Interviewer: The target is the hydrogenase assembly protein HupF: MCLGIPGRIVEIVDDSFDIAKVEVSGVKRNVSITLVRAEGIAPGDWVLVHVGFAMSKINEQEAMETQKALKLMGDPYTDELAMFHKSQIE

The starting nanobody, numbered sequentially like the target, is: EVQLVESGGGLVQPGRSLTLSCAASGFTSDNIQEGWYRQAPGKQRELVAAIVFDRTKYADSVKGRFTISRDNAKNSIYLQMNSLRPEDTALYYCARIDFDAGKDIIVWGQGTQVTVSS

Predicted starting complex, target first:
Amino acid sequence: MCLGIPGRIVEIVDDSFDIAKVEVSGVKRNVSITLVRAEGIAPGDWVLVHVGFAMSKINEQEAMETQKALKLMGDPYTDELAMFHKSQIE
Amino acid sequence: EVQLVESGGGLVQPGRSLTLSCAASGFTSDNIQEGWYRQAPGKQRELVAAIVFDRTKYADSVKGRFTISRDNAKNSIYLQMNSLRPEDTALYYCARIDFDAGKDIIVWGQGTQVTVSS
């Protein structure tokens, strides 16, 4: 079971190391897309993010449904959001 | 401060095998991605294999022939390369991406040359 929070790809930051900028609830952070790159990642696409890693690619419907479910869970959602906010690559 | 040192490269005939090693020194954390990359002259750098948590990812061109592994006790990762082909000729280097401890760091080594020719 992959615990992750939906985020939207804003741009590709480092093509050599598969780093993309991802937005979650208005906050942008660099995220590794190594696990999902072969599925075709472009700005506007959605991924499930854990810490600084994109764990799977999802569509917009899945992202909205996942966000709703996560908010109902309370603390697990807050914890994932906090971990995302602490991660970054400069 | 993490430093990475690759070893195990060399000249081999097509169809043979090599094992590359990447030893890390210094403090590391739990939220990391480790991987092998390669670059041949005149070509772009490409991912060969990566470990992200307990998941592995391989480039299509090496899938089924190469295996990445980790030995946590030695703080090392390895690349077992079987059925080598001339197109696998490249400088191979390991890289680590660390998202922990409030500081994101990309570190890579100097590389080890693998040459596959008759």

Designer: Every outcome here is a prediction drawn from a computed structure, and neither is measured.

Interviewer: What does p.Val52Trp in the binder's CDR2 do?

Designer: It is expected to reduce affinity sharply. Val52 rests against the target's Leu35 and Phe53, and with tryptophan there the binder has no reliable pose. The large indole ring probably cannot fit a space that suits valine. The start remains the working design.

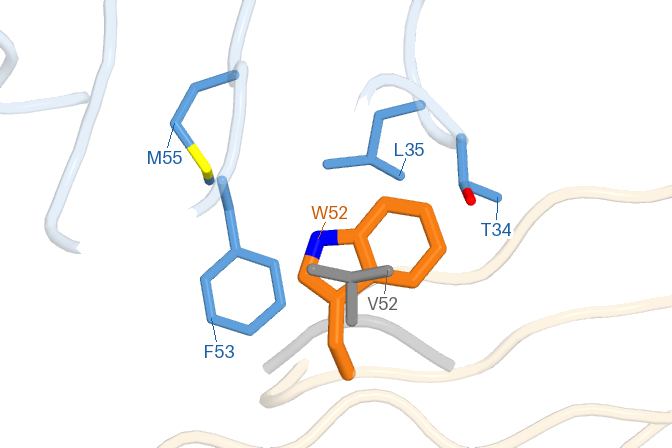
Substitution p.Val52Trp laid onto the earlier pose, with the old side chain gray, the new one orange, and target Thr34, Leu35, Phe53 and Met55 blue. These views use one predicted model apiece and draw its polar contacts as dashes; only those that persist from model to model count as bonds in the text.

Interviewer: And p.Ile32Tyr in CDR1 together with p.Val52Ala and p.Phe53Leu?

Designer: Predicted affinity again falls steeply. Binder Ile32 only grazes target Phe53, but the binder's own Phe53 lies against target His50, Phe53 and Met55. Shrinking both CDR2 residues may hollow out that hydrophobic contact, though no dependable pose emerges and no single substitution can be blamed.

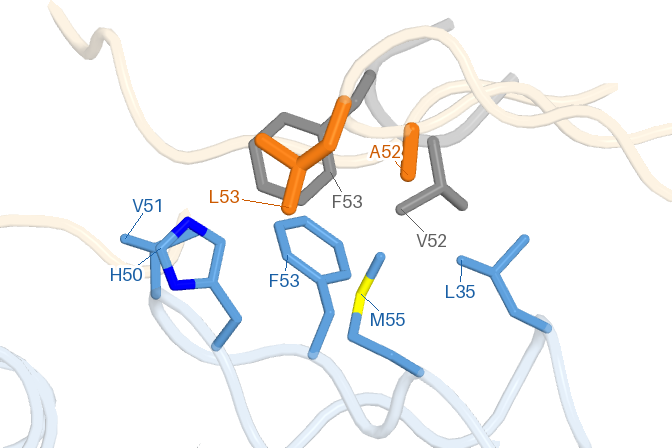
Substitutions p.Phe53Leu and p.Val52Ala beside target Leu35, His50, Phe53 and Met55.

Interviewer: What about p.Phe53Ser alone?

Designer: That is expected to reduce affinity, and the binder's placement becomes uncertain. A small, polar serine presumably cannot cover target His50, Phe53 and Met55 as the aromatic ring does.

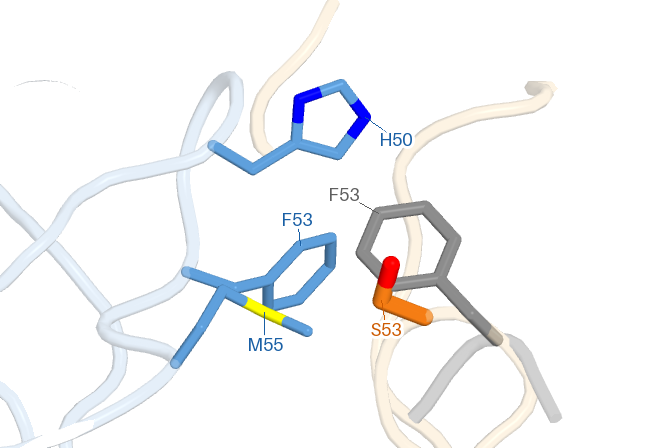
Substitution p.Phe53Ser with target His50, Phe53 and Met55.

Interviewer: How does p.Gln33Glu in CDR1 fare?

Designer: A large loss of affinity is predicted. Binder Gln33 hydrogen-bonds to target Ser32 and Thr34 and leans on Thr34 and Phe53. Glutamate has a similar shape, but its charged side chain cannot donate a hydrogen bond, which may be why no convincing pose forms.

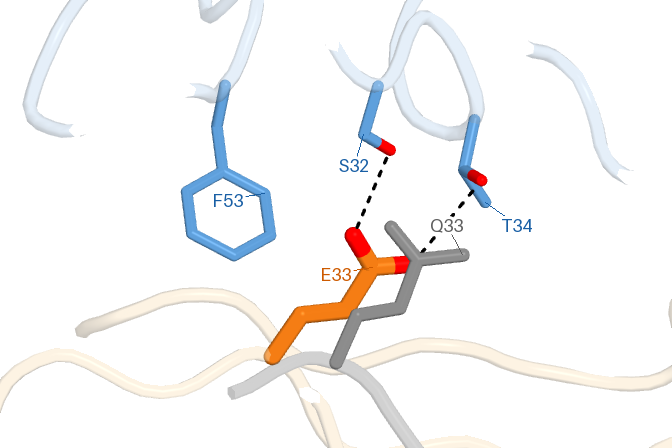
Substitution p.Gln33Glu near target Ser32, Thr34 and Phe53.

Interviewer: The next trial combines p.Ile32Pro with p.Ala95Val and p.Asp104Leu in CDR3. What happens?

Designer: Together they are expected to enhance affinity, and all three enter the working design. Pro32 packs against target Phe53, while Val95 keeps alanine's contact with target Phe17. Asp104 has no consistent partner, whereas leucine reaches target Ile19, Asn30 and Val31. The pose also shifts: binder Ile97 meets target Phe53, and binder Phe99 trades target Ser32 and Ile89 for Val51. Added nonpolar packing is a plausible cause, but the credit belongs to the group.

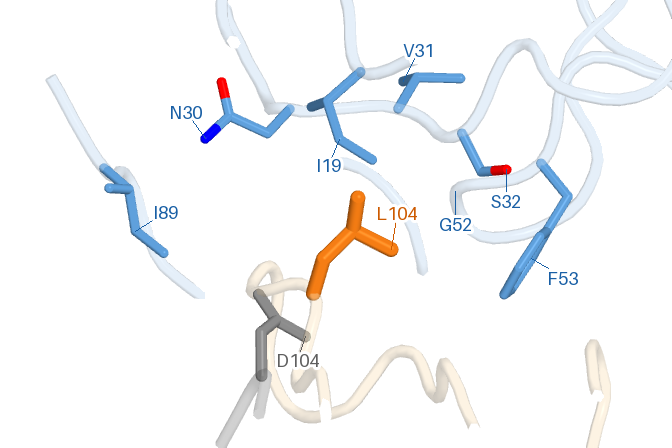
Substitution p.Asp104Leu among target residues including Ile19, Asn30 and Val31.

Interviewer: From there, what of p.Phe99Ile, p.Lys103Met and p.Ile106Trp, all in CDR3?

Designer: They are expected to reduce affinity greatly. In the working design, Phe99 covers target Val51, Gly52 and Phe53, Lys103 touches target Ile89, and Ile106 meets target Phe17 and Ile19. With all three reshaped, there is no trustworthy pose to show which matters most.

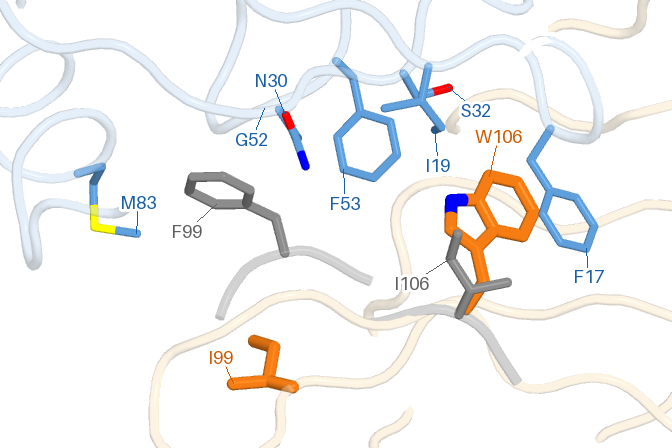
Substitutions p.Ile106Trp and p.Phe99Ile laid onto the earlier pose, near target Phe17, Ile19, Gly52 and Phe53.

Interviewer: And p.Pro32Val, p.Val95Ile and p.Phe99Val?

Designer: Modelled affinity drops heavily, with no settled pose. Binder Pro32 and Phe99 both contact target Phe53, and Val95 contacts target Phe17. All the replacements are nonpolar, which suggests that these surfaces need the proper shape as well as hydrophobicity.

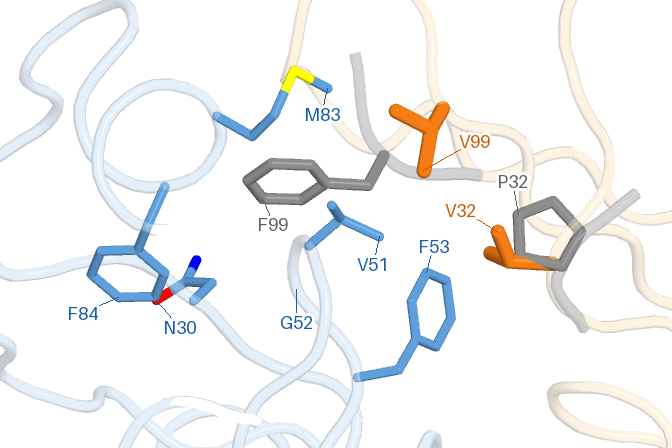
Substitutions p.Phe99Val and p.Pro32Val laid onto the earlier pose, near target Val51, Gly52 and Phe53.

Interviewer: What does p.Pro32Met do by itself?

Designer: It is expected to leave affinity about unchanged. Methionine lies against target Phe53 as proline does, so proline's rigid ring seems dispensable. The working design keeps Pro32.

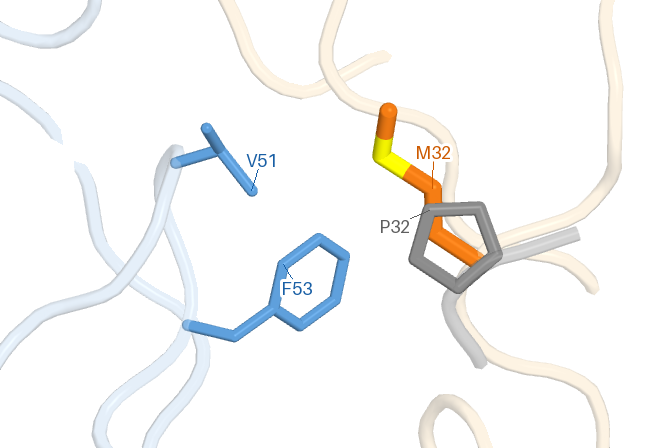
Substitution p.Pro32Met beside target Val51 and Phe53.

Interviewer: Back in CDR2, how about p.Lys57Thr?

Designer: This substitution is expected to enhance affinity and is carried forward. Lysine only brushes target Thr34, Leu35 and Ala38, while threonine settles against Leu35. A short, branched side chain probably suits that nonpolar neighbour better than a long, flexible, charged one.

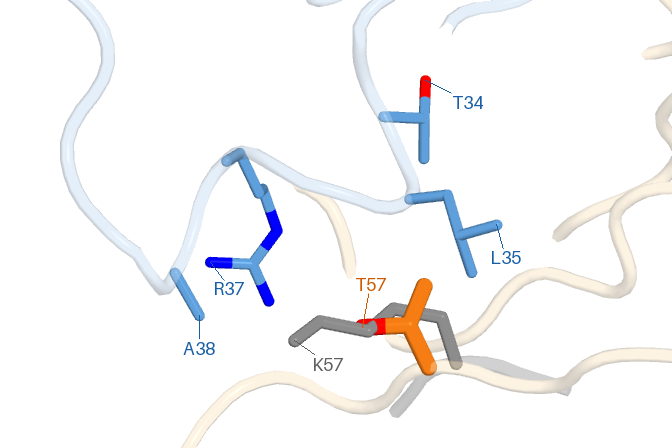
Substitution p.Lys57Thr with target Thr34, Leu35, Arg37 and Ala38.

Interviewer: And p.Glu34Met in CDR1?

Designer: Predicted affinity holds about level. Neither side chain makes lasting contact with the target. Binder Thr57 picks up target Thr34 without evident benefit, and Glu34 stays.

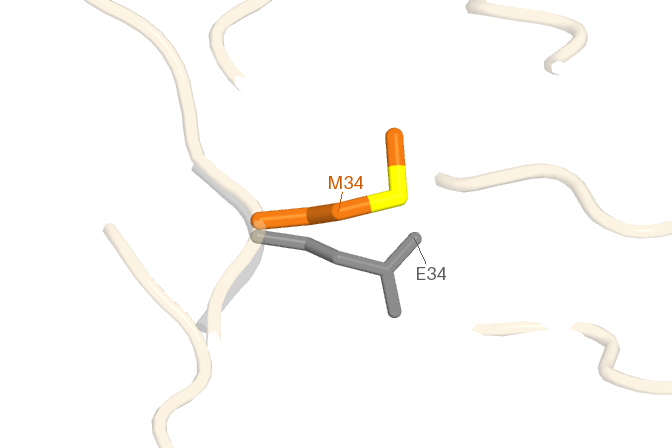
Substitution p.Glu34Met, with no target residue close enough to draw.

Interviewer: What comes of p.Ala59Arg in CDR2 with p.Val95Thr and p.Asp98Tyr in CDR3?

Designer: Little change in affinity is expected, and none is kept. Arg59 brings a like charge near target Arg37, which alanine hardly reaches. Thr95 preserves valine's contact with target Phe17, and Tyr98 loses aspartate's faint touch on target Phe53. These effects may be small or may offset each other.

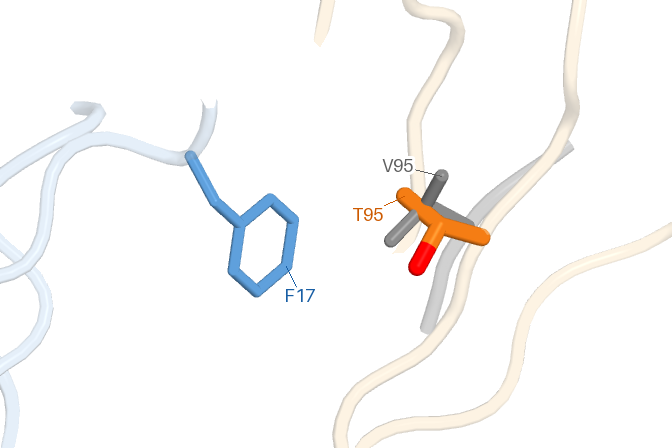
Substitution p.Val95Thr beside target Phe17.

Interviewer: How do p.Phe53Trp, p.Arg55Leu and p.Ala59Lys fare in CDR2?

Designer: The set is expected to reduce affinity markedly. Trp53 retains phenylalanine's partners, and Lys59 finds no stable one. Arg55, however, lies along target Leu35 and Met55 and hydrogen-bonds to the Met55 backbone, whereas leucine keeps only Leu35. Losing that hold on Met55 is a plausible cause, though this trial does not isolate it.

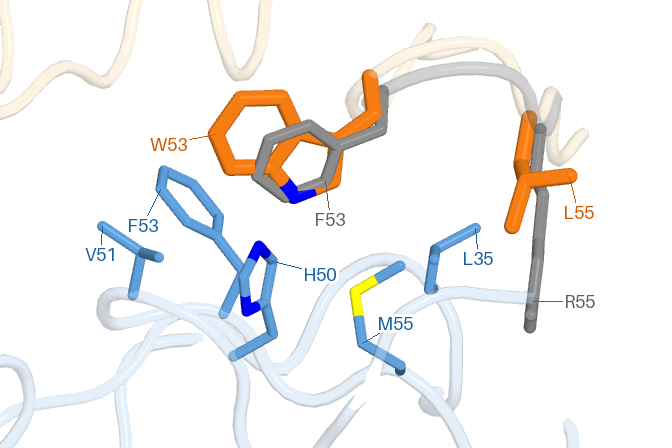
Substitutions p.Phe53Trp and p.Arg55Leu with target Leu35, His50, Phe53 and Met55.

Interviewer: What about p.Phe53Asp?

Designer: Computed affinity plunges, and the binder has no clear placement. Like serine, aspartate removes the ring that meets target His50, Phe53 and Met55. It also brings a charge to a largely nonpolar patch, where shedding water is probably costly.

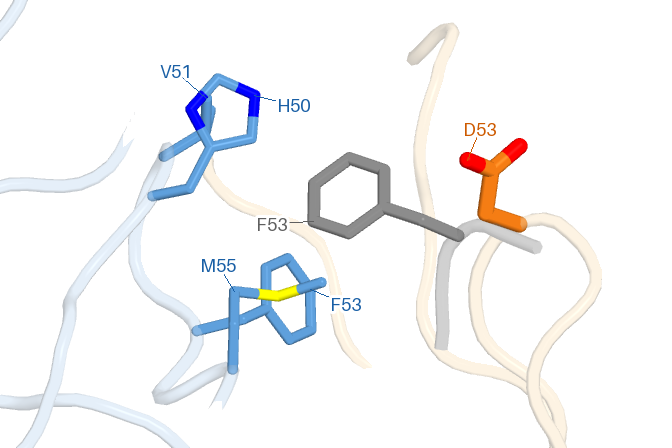
Substitution p.Phe53Asp near target His50, Val51, Phe53 and Met55.

Interviewer: And p.Gln33Leu with p.Thr56Tyr and p.Ala59Leu?

Designer: Reduced affinity is expected. Leu33 still touches target Thr34 and Phe53 but gives up glutamine's hydrogen bonds to Ser32 and Thr34. In CDR2, Tyr56 loses a glancing contact with target Leu35, and Leu59, like alanine, only skims target Arg37. Although binder Phe53 gains target Val51, the missing hydrogen bonds may outweigh that.

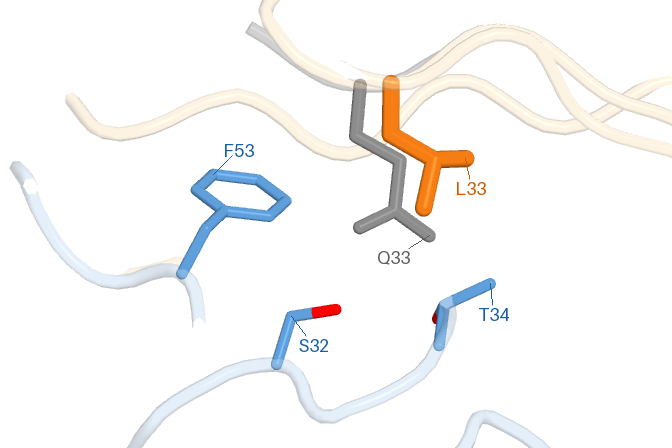
Substitution p.Gln33Leu beside target Ser32, Thr34 and Phe53.

Interviewer: What follows from p.Tyr58Asn, p.Phe99Gly and p.Leu104Val?

Designer: They are expected to reduce affinity severely. CDR2 position 58 loses a backbone hydrogen bond with target Arg37, and Gly99 leaves target Val51, Gly52 and Phe53. Leu104 spans target Ile19, Asn30, Val31 and Phe53, while valine merely grazes Gly52 and Ile89. Any of these losses could contribute.

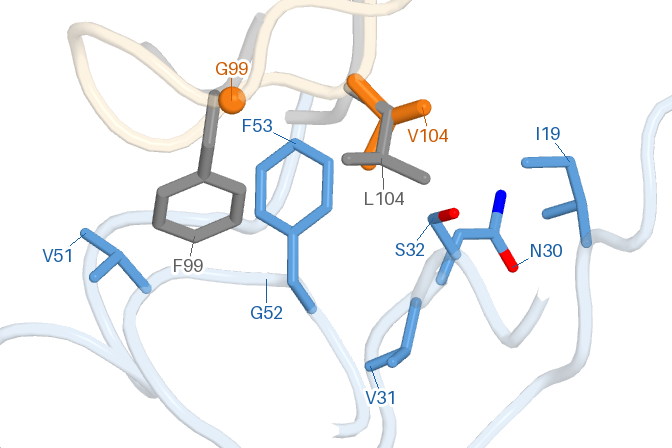
Substitutions p.Leu104Val and p.Phe99Gly near target Ile19, Asn30, Val31, Gly52 and Phe53.

Interviewer: How does p.Leu104Glu compare?

Designer: It is expected to enhance affinity, and it joins the working design. Glutamate keeps contact with target Ile19 and hydrogen-bonds to target Asn30. It is one carbon longer than the original aspartate, which may let it do both. Nearby, binder Ile97 moves from target Phe53 to Phe17, binder Phe99 exchanges target Val51 for Asn30 and Val31, and binder Ile106 releases target Ile19. That rearrangement may contribute too.

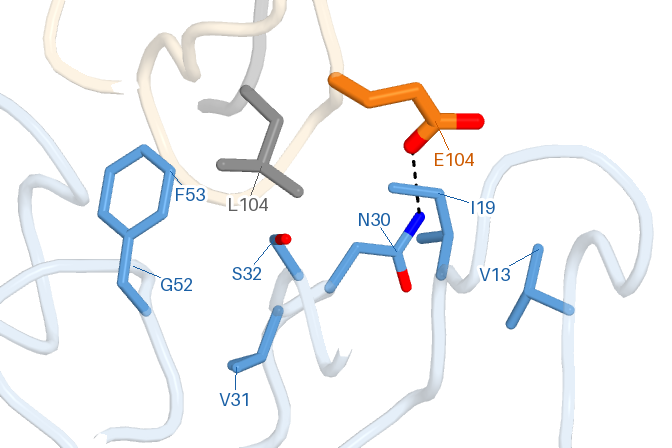
Substitution p.Leu104Glu among target residues including Ile19, Asn30 and Val31.

Interviewer: In the same loop, what does p.Gly102Glu do?

Designer: Much lower affinity is predicted. Gly102 makes a backbone-to-backbone hydrogen bond with target Asn30 and a backbone hydrogen bond to target Ser87. Glutamate holds neither, and binder Ile97 and Phe99 revert to their previous partners. The loop may need a backbone shape or close approach that glycine alone allows easily.

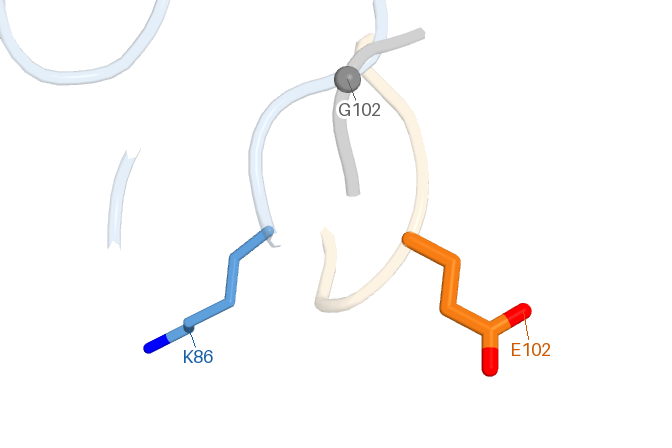
Substitution p.Gly102Glu near target Lys86, with the old binder laid onto the new pose.

Interviewer: And p.Gly102Lys?

Designer: It too is expected to reduce affinity greatly. Lysine only brushes target Gln88 and Ile89. Glycine's hydrogen bonds disappear, as does one between the backbones of binder Ala101 and target Lys86. Since opposite charges fare alike, losing glycine is the likelier problem.

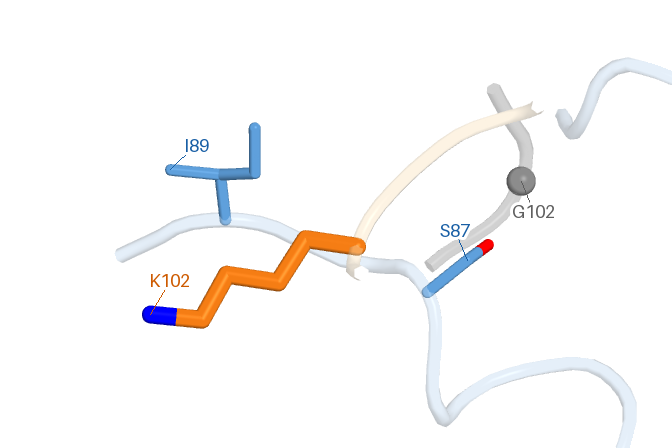
Substitution p.Gly102Lys near target Ser87 and Ile89, with the old binder laid onto the new pose.

Interviewer: What of p.Gln33Leu, p.Thr56Glu and p.Ile106Phe?

Designer: Expected affinity falls a long way, and no reliable pose remains. Leucine cannot make Gln33's hydrogen bonds, phenylalanine adds bulk where Ile106 meets target Phe17, and Thr56 has no regular contact to lose. The contacts cannot explain why this fares worse than the earlier Leu33 combination.

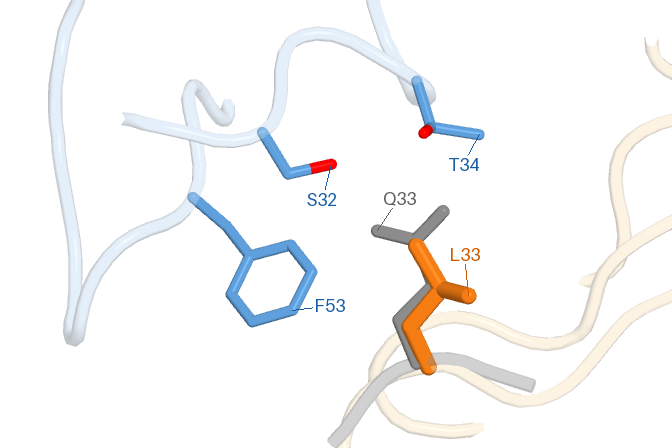
Substitution p.Gln33Leu with target Ser32, Thr34 and Phe53.

Interviewer: Which design ranks highest overall?

Designer: The one carrying p.Ile32Pro, p.Lys57Thr, p.Ala95Val and p.Asp104Glu relative to the start. Together they are expected to enhance affinity greatly, though confidence in the modelled interface is moderate. Its sequence is: EVQLVESGGGLVQPGRSLTLSCAASGFTSDNPQEGWYRQAPGKQRELVAAIVFDRTTYADSVKGRFTISRDNAKNSIYLQMNSLRPEDTALYYCVRIDFDAGKEIIVWGQGTQVTVSS

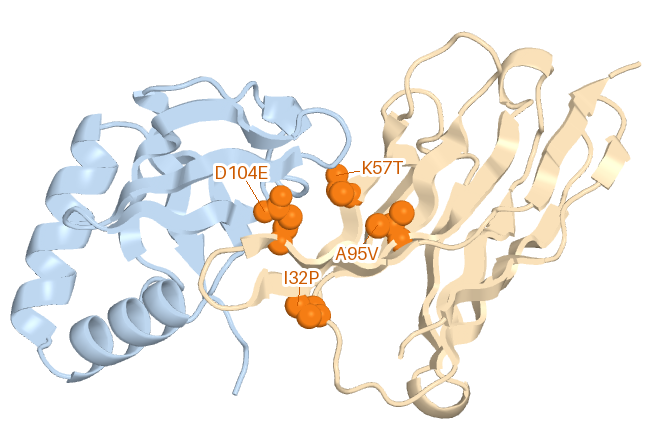
The whole final complex, with the target pale blue, the binder pale orange, and side chains that differ from the start as orange spheres.

Interviewer: So what does HupF want from a binder?

Designer: The predictions favor well-fitted cover of two largely nonpolar patches. Around target Leu35, His50, Phe53 and Met55, the binder does best with a compact Val52, an aromatic ring at 53 and a short Thr57, with proline or methionine at 32. Target Phe17 is surrounded by binder Val95, Ile97 and Ile106 and framework Tyr37, Arg45 and Trp108.

They also favor specific hydrogen bonds, from binder Gln33 to target Ser32 and Thr34, from Glu104 to target Asn30, and from the Gly102 backbone to target Asn30 and Ser87. Binder Arg55, bonded to the target's Met55 backbone, and the broadly packed Phe99 look worth keeping, although both change only in combinations.

What the predictions disfavor in the binder is great bulk at 52, a small polar or charged residue at 53, an acid in place of the amide at 33, and a long, charged side chain in place of Gly102.